# Editing a minibinder against phosphoribosyl-AMP cyclohydrolase

A tyrosine, with its broad ring and polar tip, sits on a helix of a phosphoribosyl-AMP cyclohydrolase from Gammaproteobacteria, near loops that mix charged and greasy side chains. This protein is the target for a 91-residue minibinder. All structures and binding outcomes here are predictions from a computer model, and none is an experimental measurement.

Target sequence: MNNVINKEQINSFLNSWAEGVLAIGKCYLENENYTQRALSFIEKHYAFDHGSVMFKPTFTQEKIFRNNKESALSYFAGGEVPEDSGFAIKPWESINLSEVNYLIENNFSAVMGTLHLKPFDSEKISVIAFTFVLEKYNDSIKIKIHHSSEIK

Starting binder: MKKKKKKNDELDKEDFHELQRLIYRFLIDVKKKMKKNPGASPEEREKYEEVLSFYRELVSEDLGISERMKKISYERYKKFLKVLKEFLKKQ

Modelled complex:
């Protein structure tokens, strides 16, 4: 009964995720330990320490799925996977959510929406669509499934 | 800012990230000045466009860091780094 995730909690999670990505980029620009910030971001938002996580990031071409912490970290911050430029160290000037859709049931919580990503050096907005399947672990909400695709 | 000496013709990841960080810090600083004064001076606009043009040359393709590093010589990196550091010291 208290395991149901409501819309307000999902919205707070989505904002935390977007702010977290921006914070990694800020660390990068300030020459701080952005890799550690990215690891903390992943541990906070993804359920890797609780069980299996399935992750298909938007901008992968060769290693499409990032189903462990290390390959997810490589996607967000650059690292062991050669194709990775580091999604969070683009960096982005702003990330805005829109068209958020919820599927909330007693034992299942999912959200779909779009992210509008603005880099510092261009007026070209990247738009991606995402799906999060969310689970609650005590007082924490984390991603079990993340699938995303580029819209434009 | 310590780094090992290396061949003149190769740029490593550390050098690339240093350049990228300095470019973005410059763009952010100029953008802040333009917001405070919406009629930005011609000189400020010209500097912004020069740095932006060079940045776009570096990252114009959707390539990983390794491939982008191949597009800039170490000699050119050193010259641009010097220019950027001089601009940033004038704050």
């Amino acid at each position: 009964m208290n395991n149901v995730i409501n819309k307000e909690q999902i919205n707070s999670f989505l904002n935390s995720w977007a702010e977290g990505v921006l914070a990694i980029g800020k660390c990068y620009l300030e020459n701080e330990n952005y890799t550690q910030r990215a690891l903390s971001f992943i541990e906070k938002h993804y359920a890797f320490d609780h069980g299996s996580v399935m992750f298909k990031p938007t901008f992968t071409q060769e290693k499409i799925f990032r189903n462990n912490k290390e390959s997810a970290l490589s996607y967000f911050a650059g690292g062991e996977v050669p194709e990775d430029s580091g999604f969070a160290i683009k960096p982005w000037e702003s990330i805005n959510l829109s068209e958020v859709n919820y599927l909330i049931e007693n034992n299942f919580s999912a959200v779909m929406g779009t992210l509008h990503l603005k880099p510092f050096d261009s007026e070209k907005i990247s738009v991606i669509a995402f799906t999060f399947v969310l689970e609650k672990y005590n007082d924490s909400i984390k991603i079990k499934i993340h699938h995303s695709s580029e819209i434009k | 800012m310590k780094k090992k000496k290396k061949k003149n013709d190769e740029l490593d990841k550390e050098d690339f990230h240093e350049l990228q960080r300095l470019i973005y810090r410059f763009l952010i600083d100029v953008k802040k000045k333009m917001k405070k004064n919406p009629g930005a001076s011609p000189e400020e606009r010209e500097k912004y466009e020069e740095v932006l043009s060079f940045y776009r040359e570096l990252v114009s393709e959707d390539l990983g860091i390794s491939e982008r590093m191949k597009k800039i010589s170490y000699e050119r990196y050193k010259k641009f780094l010097k220019v950027l550091k001089e601009f940033l010291k004038k704050q």

Each design is made from, and compared with, the parent sequence, meaning the best one so far. The model cannot place the starting binder on the target with confidence.

## 1. p.Tyr24Asp

The edit p.Tyr24Asp gives a poorer predicted binder. It replaces a large aromatic side chain on the binder's second helix with a short acid. Neither version has a dependable pose, so no contact can explain the drop, and the starting binder remains the parent.

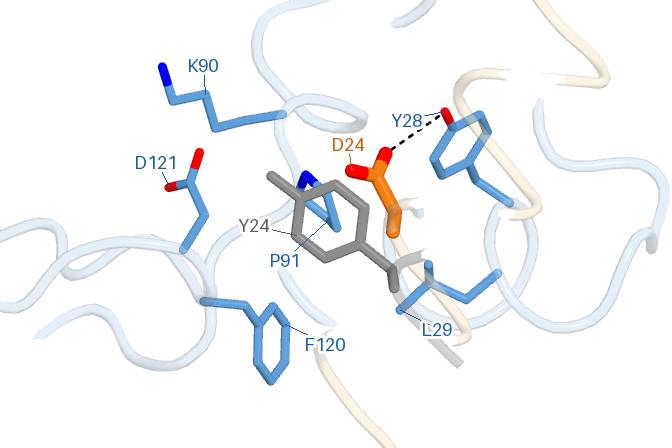
The p.Tyr24Asp edit near target Lys90, Pro91, Phe120 and Asp121, with the old side chain gray, the new one orange and target residues blue. Each close-up shows one of several predicted models, with close polar atoms joined by dashes; the text follows the consensus of the predictions, so the two can differ.

## 2. p.His17Asp, p.Tyr24Asp and p.Gly64Thr

With p.His17Asp, p.Tyr24Asp and p.Gly64Thr together, predicted affinity falls. The second helix gains two acids, and a loop loses a flexible glycine. Placement is still uncertain, and since p.Tyr24Asp is unfavorable alone, little can be learned about the other two edits. None is kept.

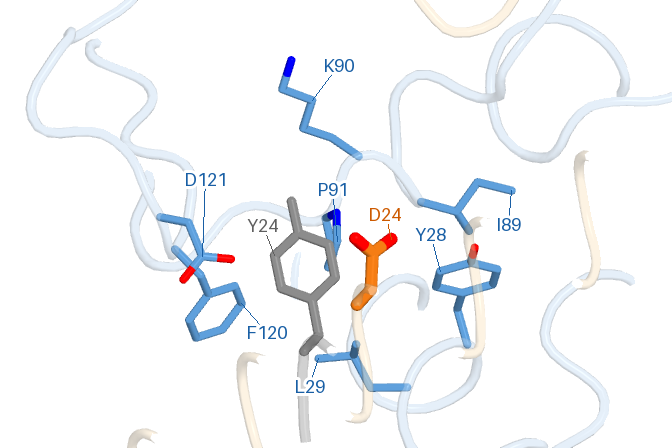
The p.Tyr24Asp edit, drawn with target Tyr28, Ile89, Lys90 and Phe120.

## 3. p.Gln20Lys

The edit p.Gln20Lys is expected to enhance affinity. The binder now takes up a well-defined position, with Lys20, on its second helix, lying against target Tyr28 and hydrogen bonding to the backbone of target Ile89. Lysine plausibly suits both jobs: its hydrocarbon stem can cover a ring while its charged tip reaches a backbone carbonyl. This design becomes the parent sequence.

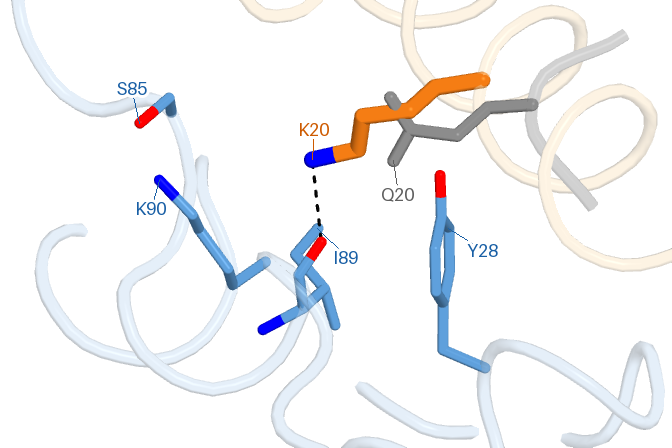
The p.Gln20Lys edit beside target Tyr28, Ser85, Ile89 and Lys90.

## 4. p.Arg25Leu

After p.Arg25Leu, predicted affinity is essentially unchanged. Binder Arg25, on the second helix, rests on target Leu29 and forms a salt bridge with target Glu30; leucine keeps only the nonpolar contact. Elsewhere, binder Lys31 gains a salt bridge to target Glu93, while binder Ile28 and Ile65 lose touch with target Leu29 and Glu83, respectively. The Glu30 bridge appears dispensable, or else compensated. The parent keeps its arginine.

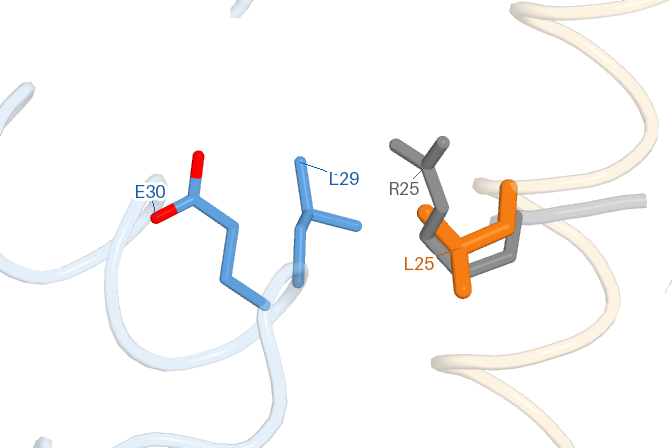
The p.Arg25Leu edit next to target Leu29 and Glu30.

## 5. p.Ile28Trp

The design carrying p.Ile28Trp is a far poorer predicted binder. In the parent, Ile28 of the second helix nestles against target Leu29 and Phe120; with tryptophan, the model no longer settles on a pose. Both side chains are hydrophobic, so the likely problem is that the bulky indole does not fit the space. Isoleucine stays.

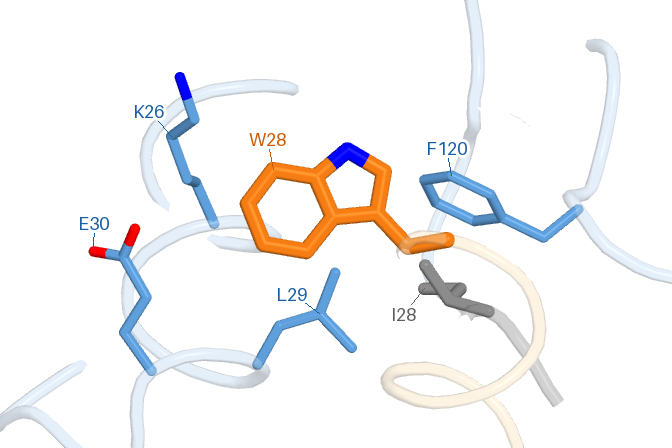
The p.Ile28Trp edit with target Lys26, Leu29, Glu30 and Phe120.

## 6. p.His17Leu

Predicted affinity rises with p.His17Leu. Binder His17 touches target Ser85 and Ile89, and its backbone hydrogen bonds to target Tyr28. Leucine gives up Ser85 but keeps the rest. A nonpolar side chain is probably a better neighbor for Ile89 than a polar imidazole, and leucine's liking for helices may also steady the second helix. The edit is carried forward.

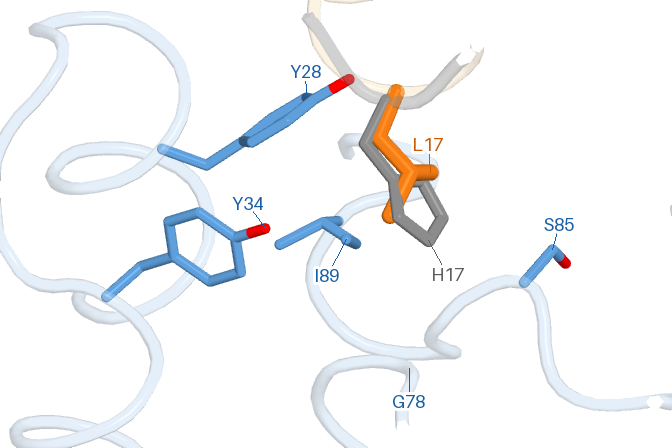
The p.His17Leu edit among target Tyr28, Tyr34, Ser85 and Ile89.

## 7. p.Lys20His, p.Lys31Met and p.Glu61Met

Combining p.Lys20His, p.Lys31Met and p.Glu61Met is expected to reduce affinity sharply. The binder's placement becomes unreliable. In the parent, Lys31 sits near the like charge of target Lys118, and the loop residue Glu61 only grazes target Lys90, so neither seems to contribute much. Losing the contacts of binder Lys20 with target Tyr28 and Ile89 is the likeliest cause, as histidine lacks lysine's reach, but this design does not isolate it. The parent stands.

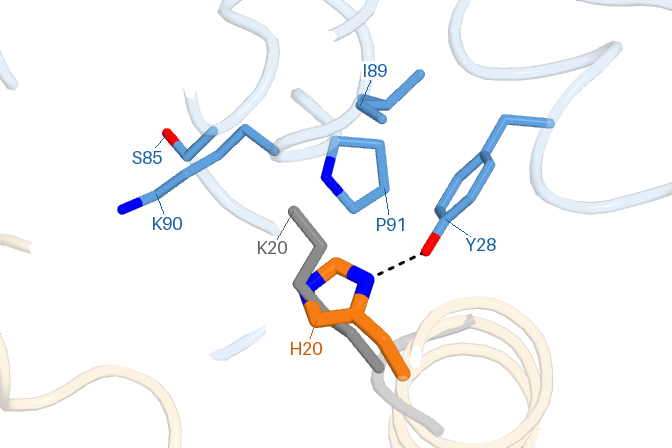
The p.Lys20His edit near target Tyr28, Ile89, Lys90 and Pro91.

## 8. p.Arg21Leu

The single edit p.Arg21Leu makes predicted affinity fall steeply. Arg21, on the binder's second helix, spreads over target Tyr28, Leu29 and Asn31 and hydrogen bonds to the Leu29 backbone, while its own backbone bonds to Tyr28. With leucine, no trustworthy pose remains. The position seems to need arginine's length and hydrogen-bonding tip, which a shorter, purely greasy side chain cannot supply. Arginine is retained.

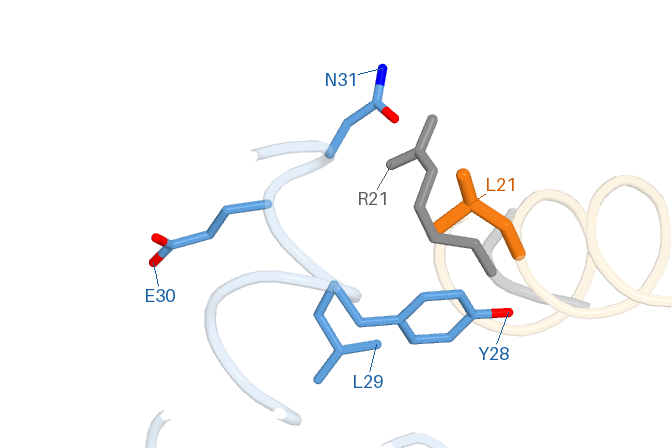
The p.Arg21Leu edit facing target Tyr28, Leu29, Glu30 and Asn31.

## 9. p.Lys20Asp, p.Arg21Asp and p.Arg68His

Together, p.Lys20Asp, p.Arg21Asp and p.Arg68His yield a much poorer predicted binder. The model cannot dock it with any certainty. Arg68, on the binder's fourth helix, only brushes target Ser85 in the parent, whereas binder Lys20 and Arg21 both engage target Tyr28 and the nearby backbone. Aspartate is short and cannot donate hydrogen bonds to carbonyls, so those two edits are the natural suspects, though their shares are unknown. All three are dropped.

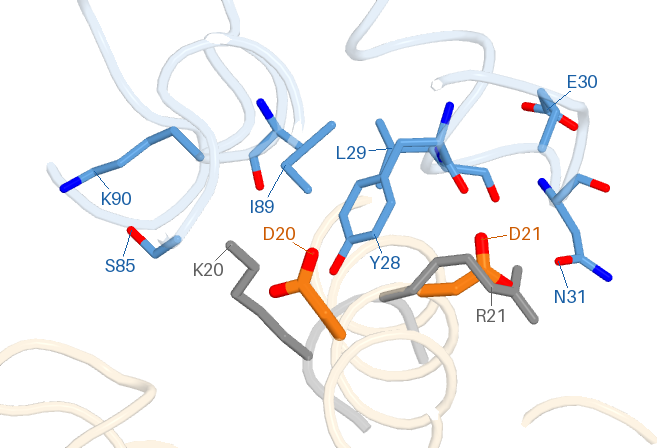
The p.Arg21Asp and p.Lys20Asp edits, overlaid on the parent's pose near target Tyr28, Leu29, Asn31 and Ile89.

## 10. p.Phe80Tyr

Introducing p.Phe80Tyr produces a better predicted binder. The edit adds a hydroxyl to a ring on the binder's fifth helix, and neither residue makes a lasting contact with the target. The contacts do not explain the gain, which may arise within the binder's own fold. Tyr80 joins the parent sequence.

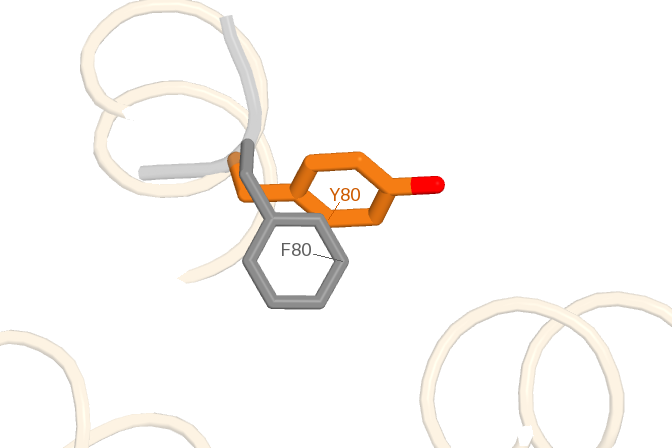
The p.Phe80Tyr edit, with no target residue close enough to draw.

## 11. p.Val59Ile

The edit p.Val59Ile leaves predicted affinity about level. It lengthens a branched, nonpolar side chain on the binder's third helix by one carbon, and neither form engages the target consistently. The parent keeps valine.

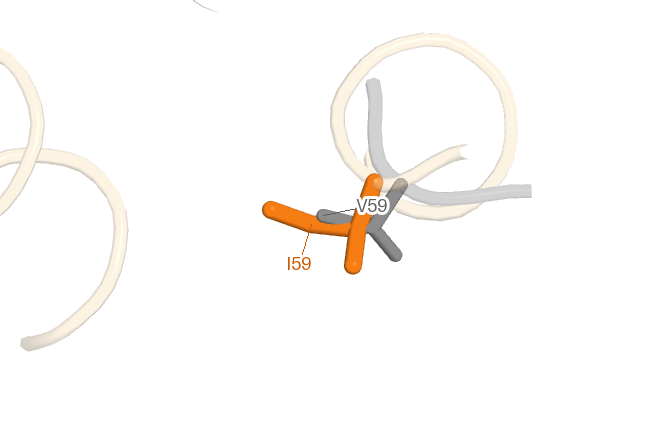
The p.Val59Ile edit, with no target residue in drawing range.

## 12. p.Leu17Glu, p.Arg21Glu and p.Lys31Gln

When p.Leu17Glu, p.Arg21Glu and p.Lys31Gln are made at once, predicted affinity falls a long way. The pose again becomes uncertain. One glutamate replaces the leucine that covers target Ile89, and the other removes the arginine that bonds to the backbone of target Leu29; binder Lys31 has only a glancing contact with target Phe120 to lose. Design 8 suggests that losing Arg21 could suffice, so the other edits cannot be judged. The parent is unchanged.

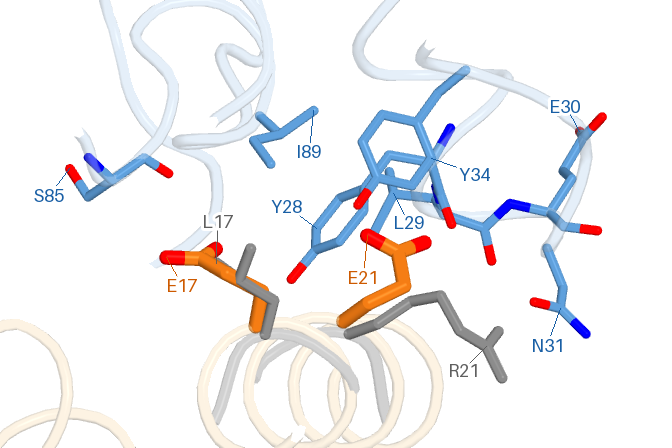
The p.Arg21Glu and p.Leu17Glu edits, laid onto the parent's pose beside target Tyr28, Leu29, Asn31 and Ile89.

## 13. p.Met1Gln, p.Leu27Ile and p.Val59Ile

The combination of p.Met1Gln, p.Leu27Ile and p.Val59Ile is expected to enhance affinity. On the second helix, Ile27 rests against target Asp121, where leucine made no regular contact. Binder Lys31 and Arg56 gain hydrogen bonds to the backbones of target Phe120 and Asp121, respectively, and binder Arg25 picks up contact with target Leu29.

Positions 1 and 59 of the binder still make no consistent target contact, and p.Val59Ile alone was neutral. Ile27 may therefore help seat the binder against the Phe120–Asp121 loop, but it is never tested alone. All three edits are carried forward.

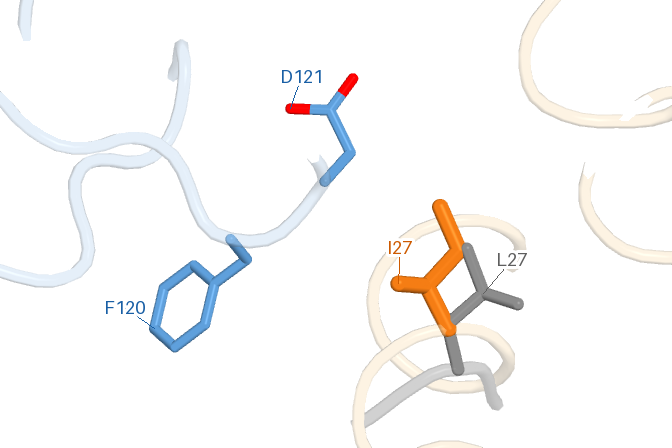
The p.Leu27Ile edit next to target Phe120 and Asp121.

## 14. p.Ile23Thr

With p.Ile23Thr, the design is a poorer predicted binder. Position 23, on the second helix, has no persistent target contact in either form. Yet binder Ile27 and Arg56 both let go of target Asp121, and binder Tyr55 touches and hydrogen bonds to it instead. The smaller, more polar threonine may disturb how the binder's helices fit together, shifting the interface indirectly. Ile23 stays.

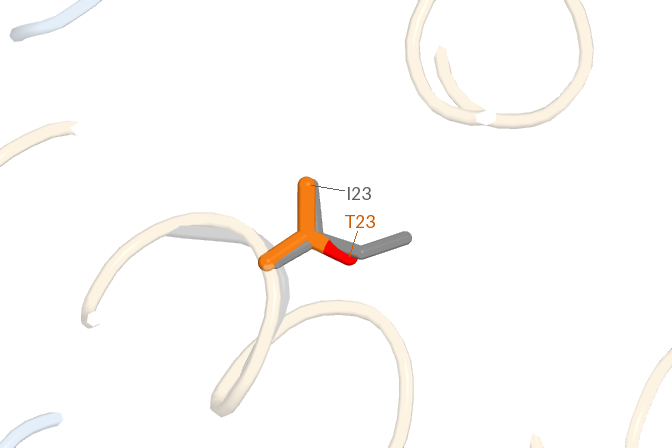
The p.Ile23Thr edit, with no target residue near enough to show.

## 15. p.Ile72Leu

The edit p.Ile72Leu is expected to reduce affinity. It moves a side-chain branch in a binder loop that has no stable contact with the target. Binder Arg56 stops lying against target Asp121, which hints at an indirect shift but leaves the mechanism unclear. The edit is discarded.

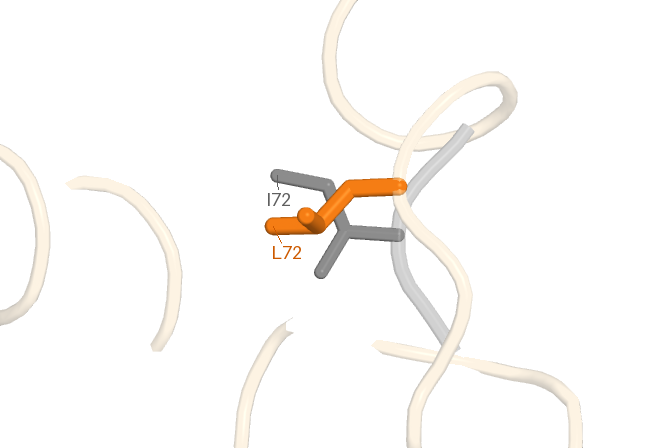
The p.Ile72Leu edit, with no target residue close enough to appear.

## 16. p.Lys13Arg

Predicted affinity falls with p.Lys13Arg. Lys13, on the binder's second helix, hydrogen bonds to the backbones of target Gly79, Val81, Pro82 and Asp84. Arginine keeps only the bond to Asp84, and binder Ile65 also parts from target Glu83. The charge is the same, so shape probably matters: lysine's compact tip can sit within a cluster of carbonyls that a broad, flat guanidinium fits less well. Lysine is retained.

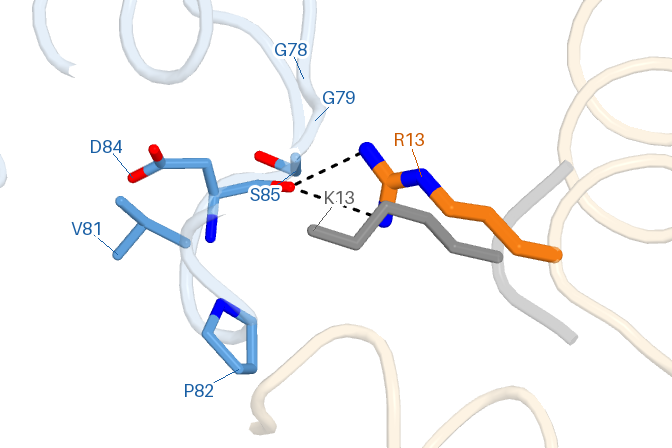
The p.Lys13Arg edit beside target Gly79, Val81, Pro82 and Asp84.

## The resulting binder

Design 13 is the best overall, a far better predicted binder than the start, with a confidently modelled interface. It carries p.Met1Gln, p.His17Leu, p.Gln20Lys, p.Leu27Ile, p.Val59Ile and p.Phe80Tyr.

Final binder: QKKKKKKNDELDKEDFLELKRLIYRFIIDVKKKMKKNPGASPEEREKYEEVLSFYRELISEDLGISERMKKISYERYKKYLKVLKEFLKKQ

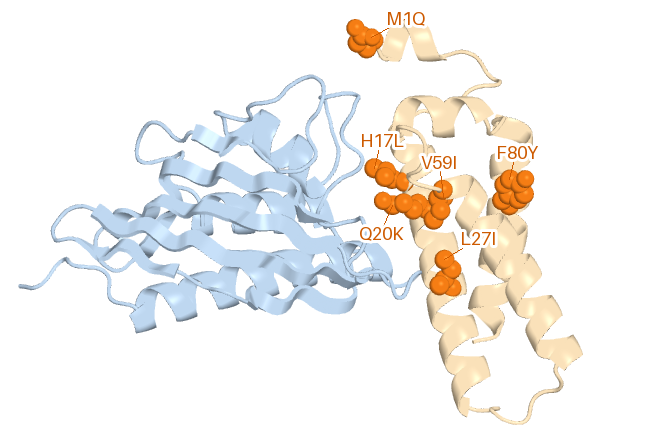
The whole final complex, with the target pale blue, the binder pale orange and the side chains that differ from the start as orange spheres.

## What this target wants

The predictions favor an interface carried mainly by the binder's second helix, with long, basic side chains reaching the target's backbone. They prefer lysine at binder position 13 for the target loop from Gly79 to Asp84, lysine at 20 for target Tyr28 and Ile89, and arginine at 21 for target Tyr28, Leu29 and Asn31.

Nonpolar contacts are favored at moderate size: binder Leu17 against target Ile89, and binder Ile28 against target Leu29 and Phe120. In the final model, binder Tyr24 lies across target Lys90, Pro91, Phe120 and Asp121, hydrogen bonding to the Lys90 backbone and to Asp121, which may explain why aspartate fares poorly there. Binder Ile27, Lys31 and Arg56 also hold the Phe120–Asp121 loop. Binder Glu61 forms a salt bridge with target Lys90, and binder Ile65 rests on target Glu83 and Ser85, though neither is tested alone.

In the binder, the predictions argue against tryptophan at 28, leucine at 21 and arginine at 13. They also disfavor acids at 17, 20, 21 and 24, although only the last is tested singly. Position 25 tolerates leucine. Away from the interface, they favor keeping Ile23, Ile72 and Tyr80, so even residues that do not touch the target deserve care.